Q: What is the target?

A: It is a glutaredoxin domain-containing protein from Lophotrochozoa, possibly just one domain of it. The binder is an antibody Fv. All structures and binding changes here are computed predictions, not measurements.

Q: The target sequence is: MASAIPFVDYKIKQRKVLLFSKTFSPESSMVKSILSQYSLSDKDYEIVEIEKRQDCVQIENYFQFLCLDDSRAVPQLFIDGHYIGGAKQINLLQKSGELKRILKEAHALD

The starting design is: VH: QVQLVQSGAEVKKPGSSVKVSCKASGYTLSDYLMHWVRQAPGQGLEWIGYIWPLFDLTEYNQKFKDKATITADESTNTAYMELSSLRSEDTAVYYCARMSEYDDYWGQGTLVTVSS VL: DIQMTQSPSTLSASVGDRVTITCSASSSEGANHWYQQKPGKAPKLLIYTASNLASGVPARFSGSGSGTEFTLTISSLQPDDFATYYCHQVGPKQYTFGQGTKVEVK

In silico complex, binder last:
């Protein structure tokens, strides 16, 4: 619990674009494919794979505490410190063009 | 409550096709992956593929890539799997399933029998 | 593609026995799950991500393992537990079941 909250909060603040993911998750894989279309730099974009972490359950509990979409699930996307959504919301934002606008406002795109 | 209700048993001749339906209730079909799994008599489970209607995405087990076509109709909340060029080896119970990391929901199964 | 091998293929046991089923994957990629299937019924999730009990699963079931080796244990077999058990390795594009282990009355 203690290590998971500071860890998640630190990662959300440290990167312009942060994706919490599990490597085996088809939902996470689809979001990675969407984000790969933007050619984001490694300094701006980080993927945190949580399934093999010792604090994985505590990270999921923290997502549930934060009342995120799909609660404990991955993927969970944060841009410029703000919660963007899970797989469904990210797909809707991509289809509408809003994801690109959000990335531009965060200066993750030129 | 989530329920998956499949169409009834089918008896088919070799070379024909069959389309199995899976009607979902208690949730919106397009929001989740829908898997198809088969089980030949006395045999184990084989994954066929899935559809995620939200992304217009299908994935197939390579073994079934040219055999199965998985579709969904969001207006009726129903998933479908069509099997083509049926052979006797395709005789099996076919299941639809919503399989997430934490829980699963299965249809009751549809027996497809292929015989001359 | 991931290959899954379960051991044993068939296991004869009595009520009260401790039952152990093992599963070996050809790759450490993905997550491992366990399913129970009774004759004429659809499979049911028992264990997800190697060691977590699915909702409503009795505490006598437990899972363990990591990497490529996984174990399902039933601490004290009950009449309701005579069934076939499948390990299942999940990746984003690969969903492989083991061949199954039938647990039957001795």
């Amino acid at each position: 619990m203690a290590s998971a909250i500071p860890f998640v909060d630190y990662k959300i603040k440290q990167r312009k674009v942060l994706l919490f993911s599990k490597t085996f998750s088809p939902e996470s894989s689809m979001v990675k494919s969407i984000l790969s279309q933007y050619s984001l730099s490694d300094k701006d974009y980080e993927i945190v794979e949580i399934e093999k972490r010792q604090d994985c359950v505590q990270i999921e509990n923290y997502f549930q505490f934060l009342c995120l979409d799909d609660s404990r699930a991955v993927p969970q996307l944060f841009i410029d410190g703000h919660y963007i959504g899970g797989a469904k919301q990210i797909n809707l934002l991509q289809k509408s063009g809003e994801l690109k606008r959000i990335l531009k406002e965060a200066h993750a795109l030129d | 409550q989530v329920q998956l209700v499949q169409s009834g048993a089918e008896v088919k001749k070799p070379g024909s096709s069959v389309k199995v339906s899976c009607k979902a209730s208690g949730y919106t079909l397009s929001d989740y992956l829908m898997h198809w799994v088969r089980q030949a008599p006395g045999q184990g489970l084989e994954w066929i593929g899935y559809i995620w209607p939200l992304f217009d995405l299908t994935e197939y087990n390579q073994k079934f890539k040219d055999k199965a076509t998985i579709t969904a109709d969001e207006s009726t909340n129903t998933a479908y799997m069509e099997l083509s060029s049926l052979r006797s080896e395709d005789t099996a119970v076919y299941y639809c399933a919503r399989m997430s990391e934490y829980d699963d929901y299965w249809g009751q199964g549809t027996l497809v029998t292929v015989s001359s | 593609d991931i290959q899954m091998t379960q051991s044993p293929s068939t296991l004869s046991a009595s009520v009260g026995d401790r039952v152990t089923i093992t599963c070996s994957a050809s790759s450490s990629e993905g997550a491992n799950h366990w399913y129970q299937q009774k004759p004429g019924k659809a499979p049911k999730l028992l264990i997800y991500t190697a060691s977590n009990l699915a909702s409503g699963v009795p505490a006598r079931f437990s899972g363990s393992g990591s990497g490529t080796e996984f174990t399902l244990t039933i601490s004290s077999l009950q009449p309701d537990d005579f069934a076939t058990y499948y390990c299942h390795q999940v990746g984003p594009k690969q969903y492989t079941f083991g061949q199954g282990t039938k647990v039957e009355v001795k």

Where is the site?

A: It spans the target's loop around Phe24, the helix carrying Pro26 and Met30, a patch at Glu60 and Arg72, and the helix bearing Ala87, Lys88 and Asn91. Numbering is sequential along each chain. Binder residues are marked VH or VL; unmarked ones are the target's.

Q: What does the first round, VH D31T+L33Y, do?

A: It is predicted to be very damaging. In CDR-H1, VH Asp31 forms a salt bridge with Lys88 and VH Leu33 rests on Pro26. The variant has no reliable pose, so lost charge and added bulk are only possible causes. The start remains the running best.

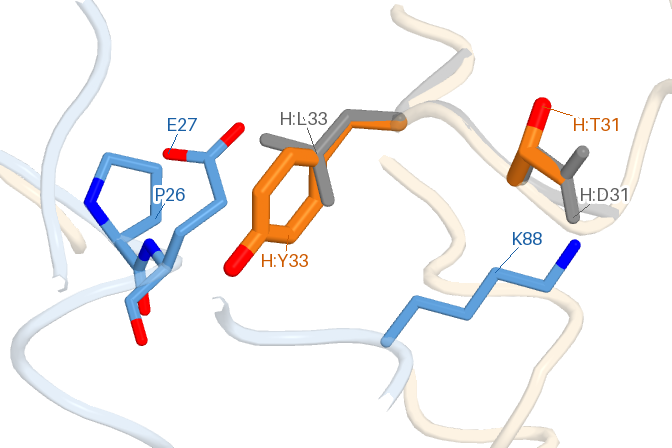
VH D31T+L33Y laid onto the earlier pose near Pro26, Glu27 and Lys88, with old side chains gray, new ones orange and target residues blue. In every panel, a dashed line is a polar contact in that particular model; the discussion ignores those that don't recur across predictions.

Q: And VL S28R+G30M+P92R?

A: It scores far below the start, with no dependable pose. VL Ser28 has no steady contact, VL Gly30 grazes Phe24, and VL Pro92 in CDR-L3 packs against that ring. Long replacements may crowd it.

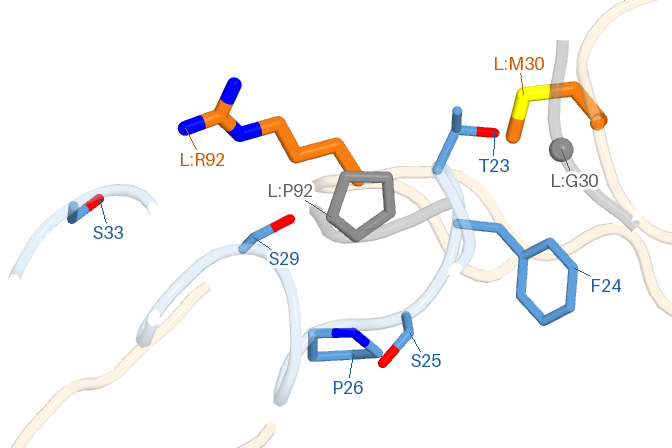
VL G30M+P92R near Phe24, Pro26 and Ser29.

Q: How about VH Y102F with VL S28T+G30T?

A: This is predicted to be tolerated, with no real gain, and is not kept. Losing its hydroxyl, VH residue 102 in CDR-H3 trades a hydrogen bond to Glu60 for packing on Glu60 and Arg72. VL Thr28 gains a backbone hydrogen bond to Lys52, and VL Thr30 still only brushes Phe24.

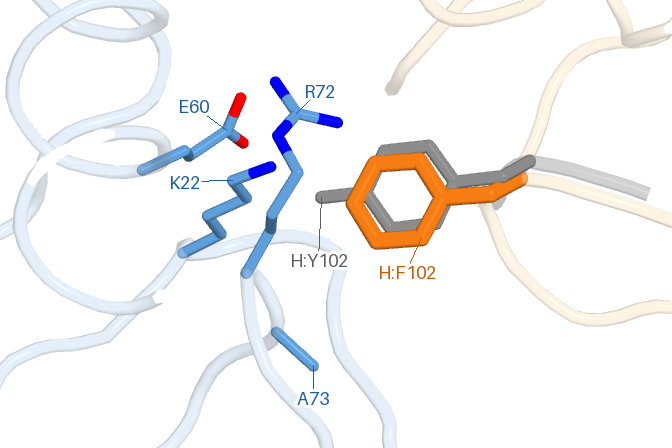
VH Y102F beside Glu60 and Arg72.

Q: What about VH Y102F with VL G91T?

A: The pair ranks higher and becomes the running best. VH Phe102 again lies against Glu60 and Arg72. VL Thr91, like the glycine, scarcely reaches Phe24, but VL Pro92 gains contact with Ser29. Threonine may steady CDR-L3, though neither substitution is tested alone.

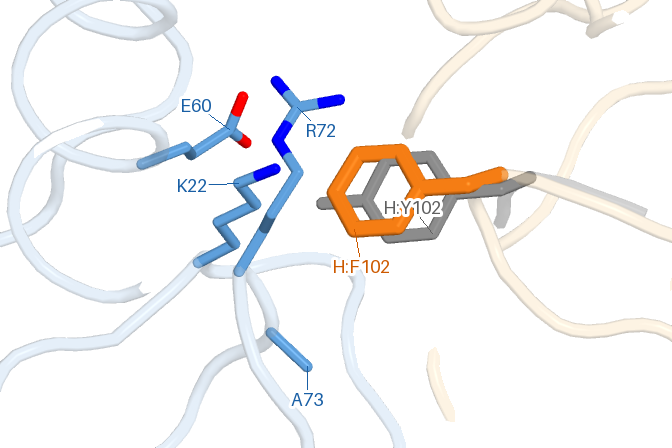
VH Y102F with Lys22, Glu60, Arg72 and Ala73.

Q: Next, VH L33N+F102H with VL P92L?

A: That is expected to hurt badly, and the pose becomes uncertain. Polar groups replace the nonpolar ones on Pro26 and on Glu60 and Arg72, while leucine replaces the compact proline on Phe24 and Ser29. Any of these could be responsible.

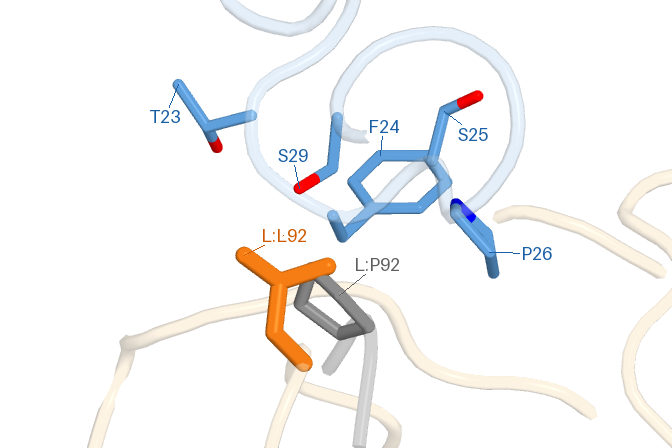
VL P92L near Phe24 and Ser29.

Q: Where does VH L54Y with VL P92M land?

A: Far below the running best, without a trustworthy pose. There, VH Leu54 in CDR-H2 packs on Lys88 and makes a backbone hydrogen bond to Lys95, while VL Pro92 meets Phe24 and Ser29. Both replacements are larger and may not fit.

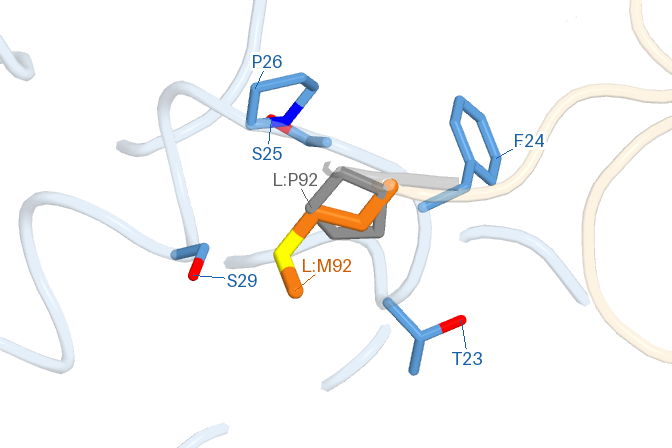
VL P92M near Phe24 and Ser29.

Q: What happens with VH F102Y and VL P92K?

A: They are predicted to destabilize the complex greatly. VH Tyr102 hydrogen-bonds to Glu60 and the Arg72 backbone, and packs on Arg72 and Ala73. VL Lys92, however, only skims Thr23, Phe24, Pro26 and Ser29. Since the start accommodates the tyrosine, the likelier cause is the flexible, charged lysine replacing proline's close packing.

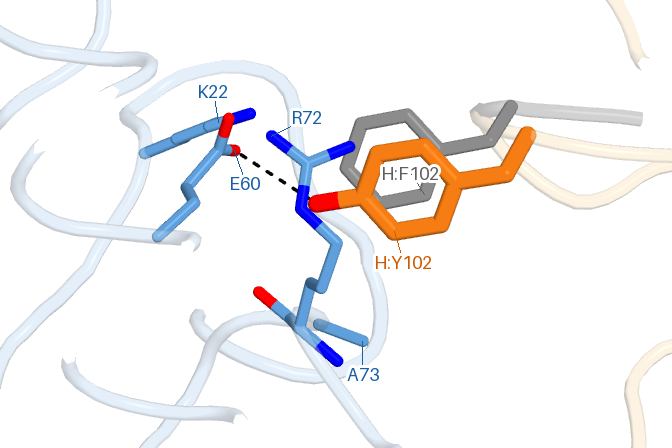
VH F102Y beside Glu60, Arg72 and Ala73.

Q: And VH P53T with VL P92T+K93N?

A: This set is predicted to be advantageous and is carried forward. VL Thr92 packs on Phe24 and Pro26, rather than Phe24 and Ser29, and forms a backbone-to-backbone hydrogen bond with Phe24. Unlike proline, it has an amide hydrogen to offer. VH residue 53 and VL residue 93 have no steady contact before or after, but may contribute through loop shape.

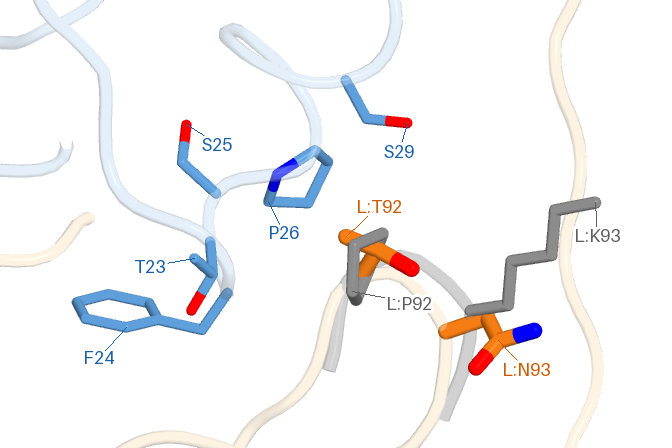
VL P92T+K93N near Phe24, Pro26 and Ser29.

Q: How does VH D31E+L33T fare?

A: It ranks much lower. VH Glu31 keeps the Lys88 salt bridge, but VH Thr33 loses leucine's contact with Pro26. VH Trp52 picks up Pro26 and leaves Ala87, while VH Phe55 loses Ile34 and VH Leu57 loses Met30. The shorter threonine may leave a gap that unsettles CDR-H2.

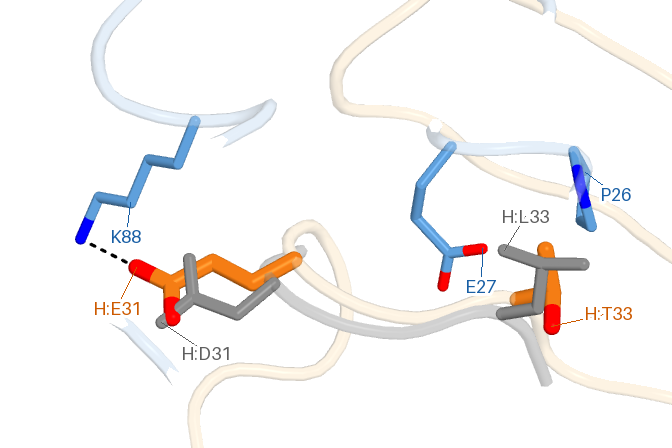
VH D31E+L33T near Pro26, Glu27 and Lys88.

Q: What of VH L57F with VL S28I?

A: A large loss is predicted. VH Phe57 sits on Met30 as leucine does, VL residue 28 still has no steady contact, and VH Leu54 gains a backbone hydrogen bond to Asn91. These contacts do not explain the drop.

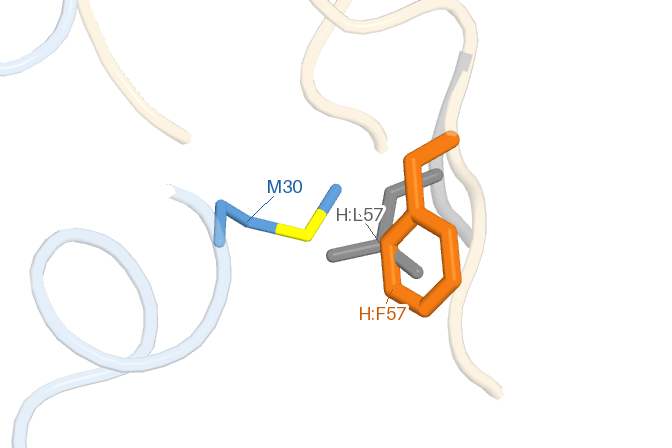
VH L57F beside Met30.

Q: What does VH S30A+W52L do?

A: It is expected to help and becomes the running best. VH Trp52 packs on Glu27, Met30 and Ala87, whereas leucine just grazes Glu27. VH Leu54 and VH Phe55 now reach Ala87, and VH Leu54 gains a backbone hydrogen bond to Asn91, although VH Phe55 loses Ile34 and VH Phe102 loses Ala73. Removing the bulky indole may let CDR-H2 settle closer. VH residue 30 has no steady contact either way, but could contribute.

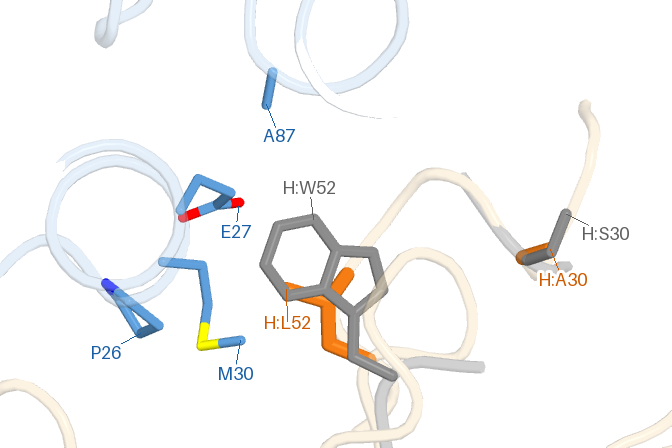
VH S30A+W52L near Glu27, Met30 and Ala87.

Q: And VH E101W with VL V90L?

A: The pair scores far below the running best. VH Trp101 packs on Lys22, Phe24, Ser25 and Glu51 and removes a like charge near Glu60, but gives up the Lys22 salt bridge. VL residue 90 still only brushes Phe24. Despite gains elsewhere, VL Ala31 loses Phe24, VL Thr92 loses its backbone bond, and VH Phe102 leaves Glu60. The large ring may disturb its neighbors' fit.

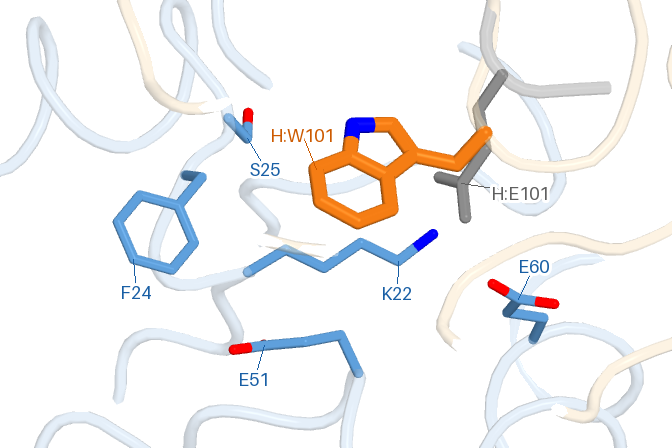
VH E101W among Lys22, Phe24, Ser25, Glu51 and Glu60.

Q: How about VH L33Y+F102Y with VL Y95N?

A: It is predicted to be severely damaging, and no pose is credible. VH Leu33 packs on Pro26 and VL Tyr95 lightly touches it, so both substitutions alter its surroundings. VH Tyr102, accommodated earlier by Glu60, seems less suspect.

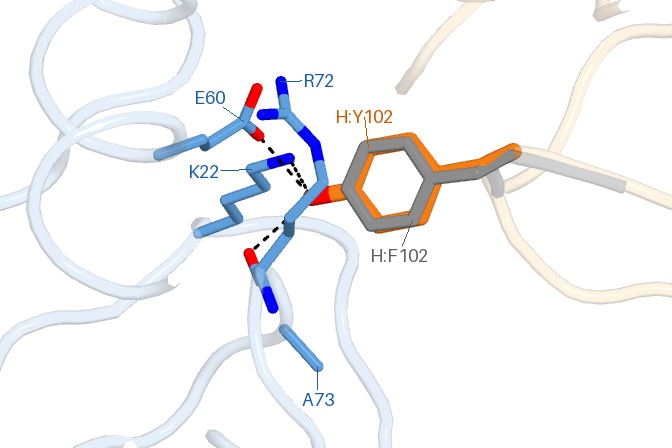
VH F102Y near Glu60 and Arg72.

Q: What about VL A50T+A54Q+T92P?

A: It ranks about level and is not kept. The CDR-L2 positions have no steady contact before or after. VL Pro92 still packs on Phe24 but loses Pro26 and the backbone hydrogen bond, suggesting that this bond is dispensable here.

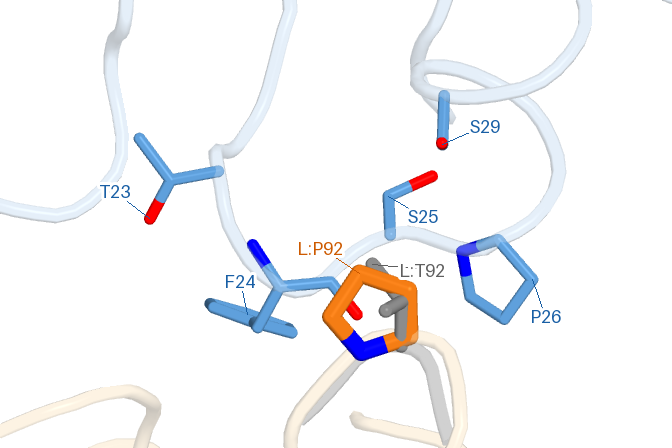
VL T92P near Phe24 and Pro26.

Q: And VH Y50T+L54T?

A: This is expected to hurt greatly, and the pose changes. VH Tyr50 rests on Pro26, and VH Leu54 packs on Ala87, Lys88 and Asn91. The threonines merely graze Leu68 and Met1, respectively, and are probably too small and polar to hold the original site.

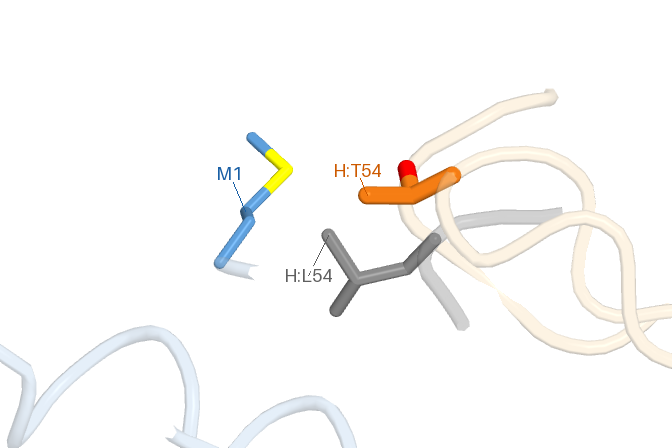
VH L54T near Met1, with the old binder laid onto the new pose.

Q: Which design is best overall?

A: The one carrying VH S30A+W52L+P53T+Y102F and VL G91T+P92T+K93N. It scores far above the start, with a confidently predicted interface.

Its sequence is: VH: QVQLVQSGAEVKKPGSSVKVSCKASGYTLADYLMHWVRQAPGQGLEWIGYILTLFDLTEYNQKFKDKATITADESTNTAYMELSSLRSEDTAVYYCARMSEFDDYWGQGTLVTVSS VL: DIQMTQSPSTLSASVGDRVTITCSASSSEGANHWYQQKPGKAPKLLIYTASNLASGVPARFSGSGSGTEFTLTISSLQPDDFATYYCHQVTTNQYTFGQGTKVEVK

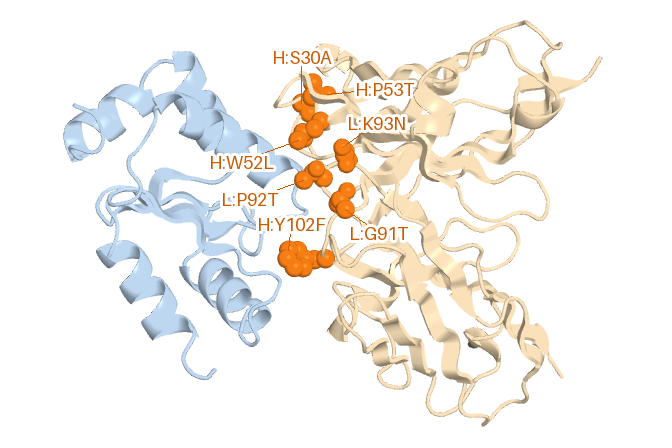
The final complex, target pale blue and binder pale orange, with side chains that differ from the start as orange spheres.

Q: What does this target want from a binder?

A: The predictions favor compact residues against Phe24: VL Ala31, and threonine or proline at VL 92. They favor nonpolar cover for Pro26 from VH Leu33 and VH Tyr50, and for Met30, Ala87 and Asn91 from VH Leu54, VH Phe55 and VH Leu57, with room for a smaller residue at VH 52. Acidic side chains at VH 31 and VH 101 pair with Lys88 and Lys22, VH Tyr32 hydrogen-bonds to Asp70, and an aromatic ring at VH 102 suits Glu60 and Arg72.

They disfavor variants with long or bulky side chains at VL 92, replacements for VH Leu33 or VH Leu54, or tryptophan at VH 101. Each of those substitutions comes with others, so its individual effect remains an inference.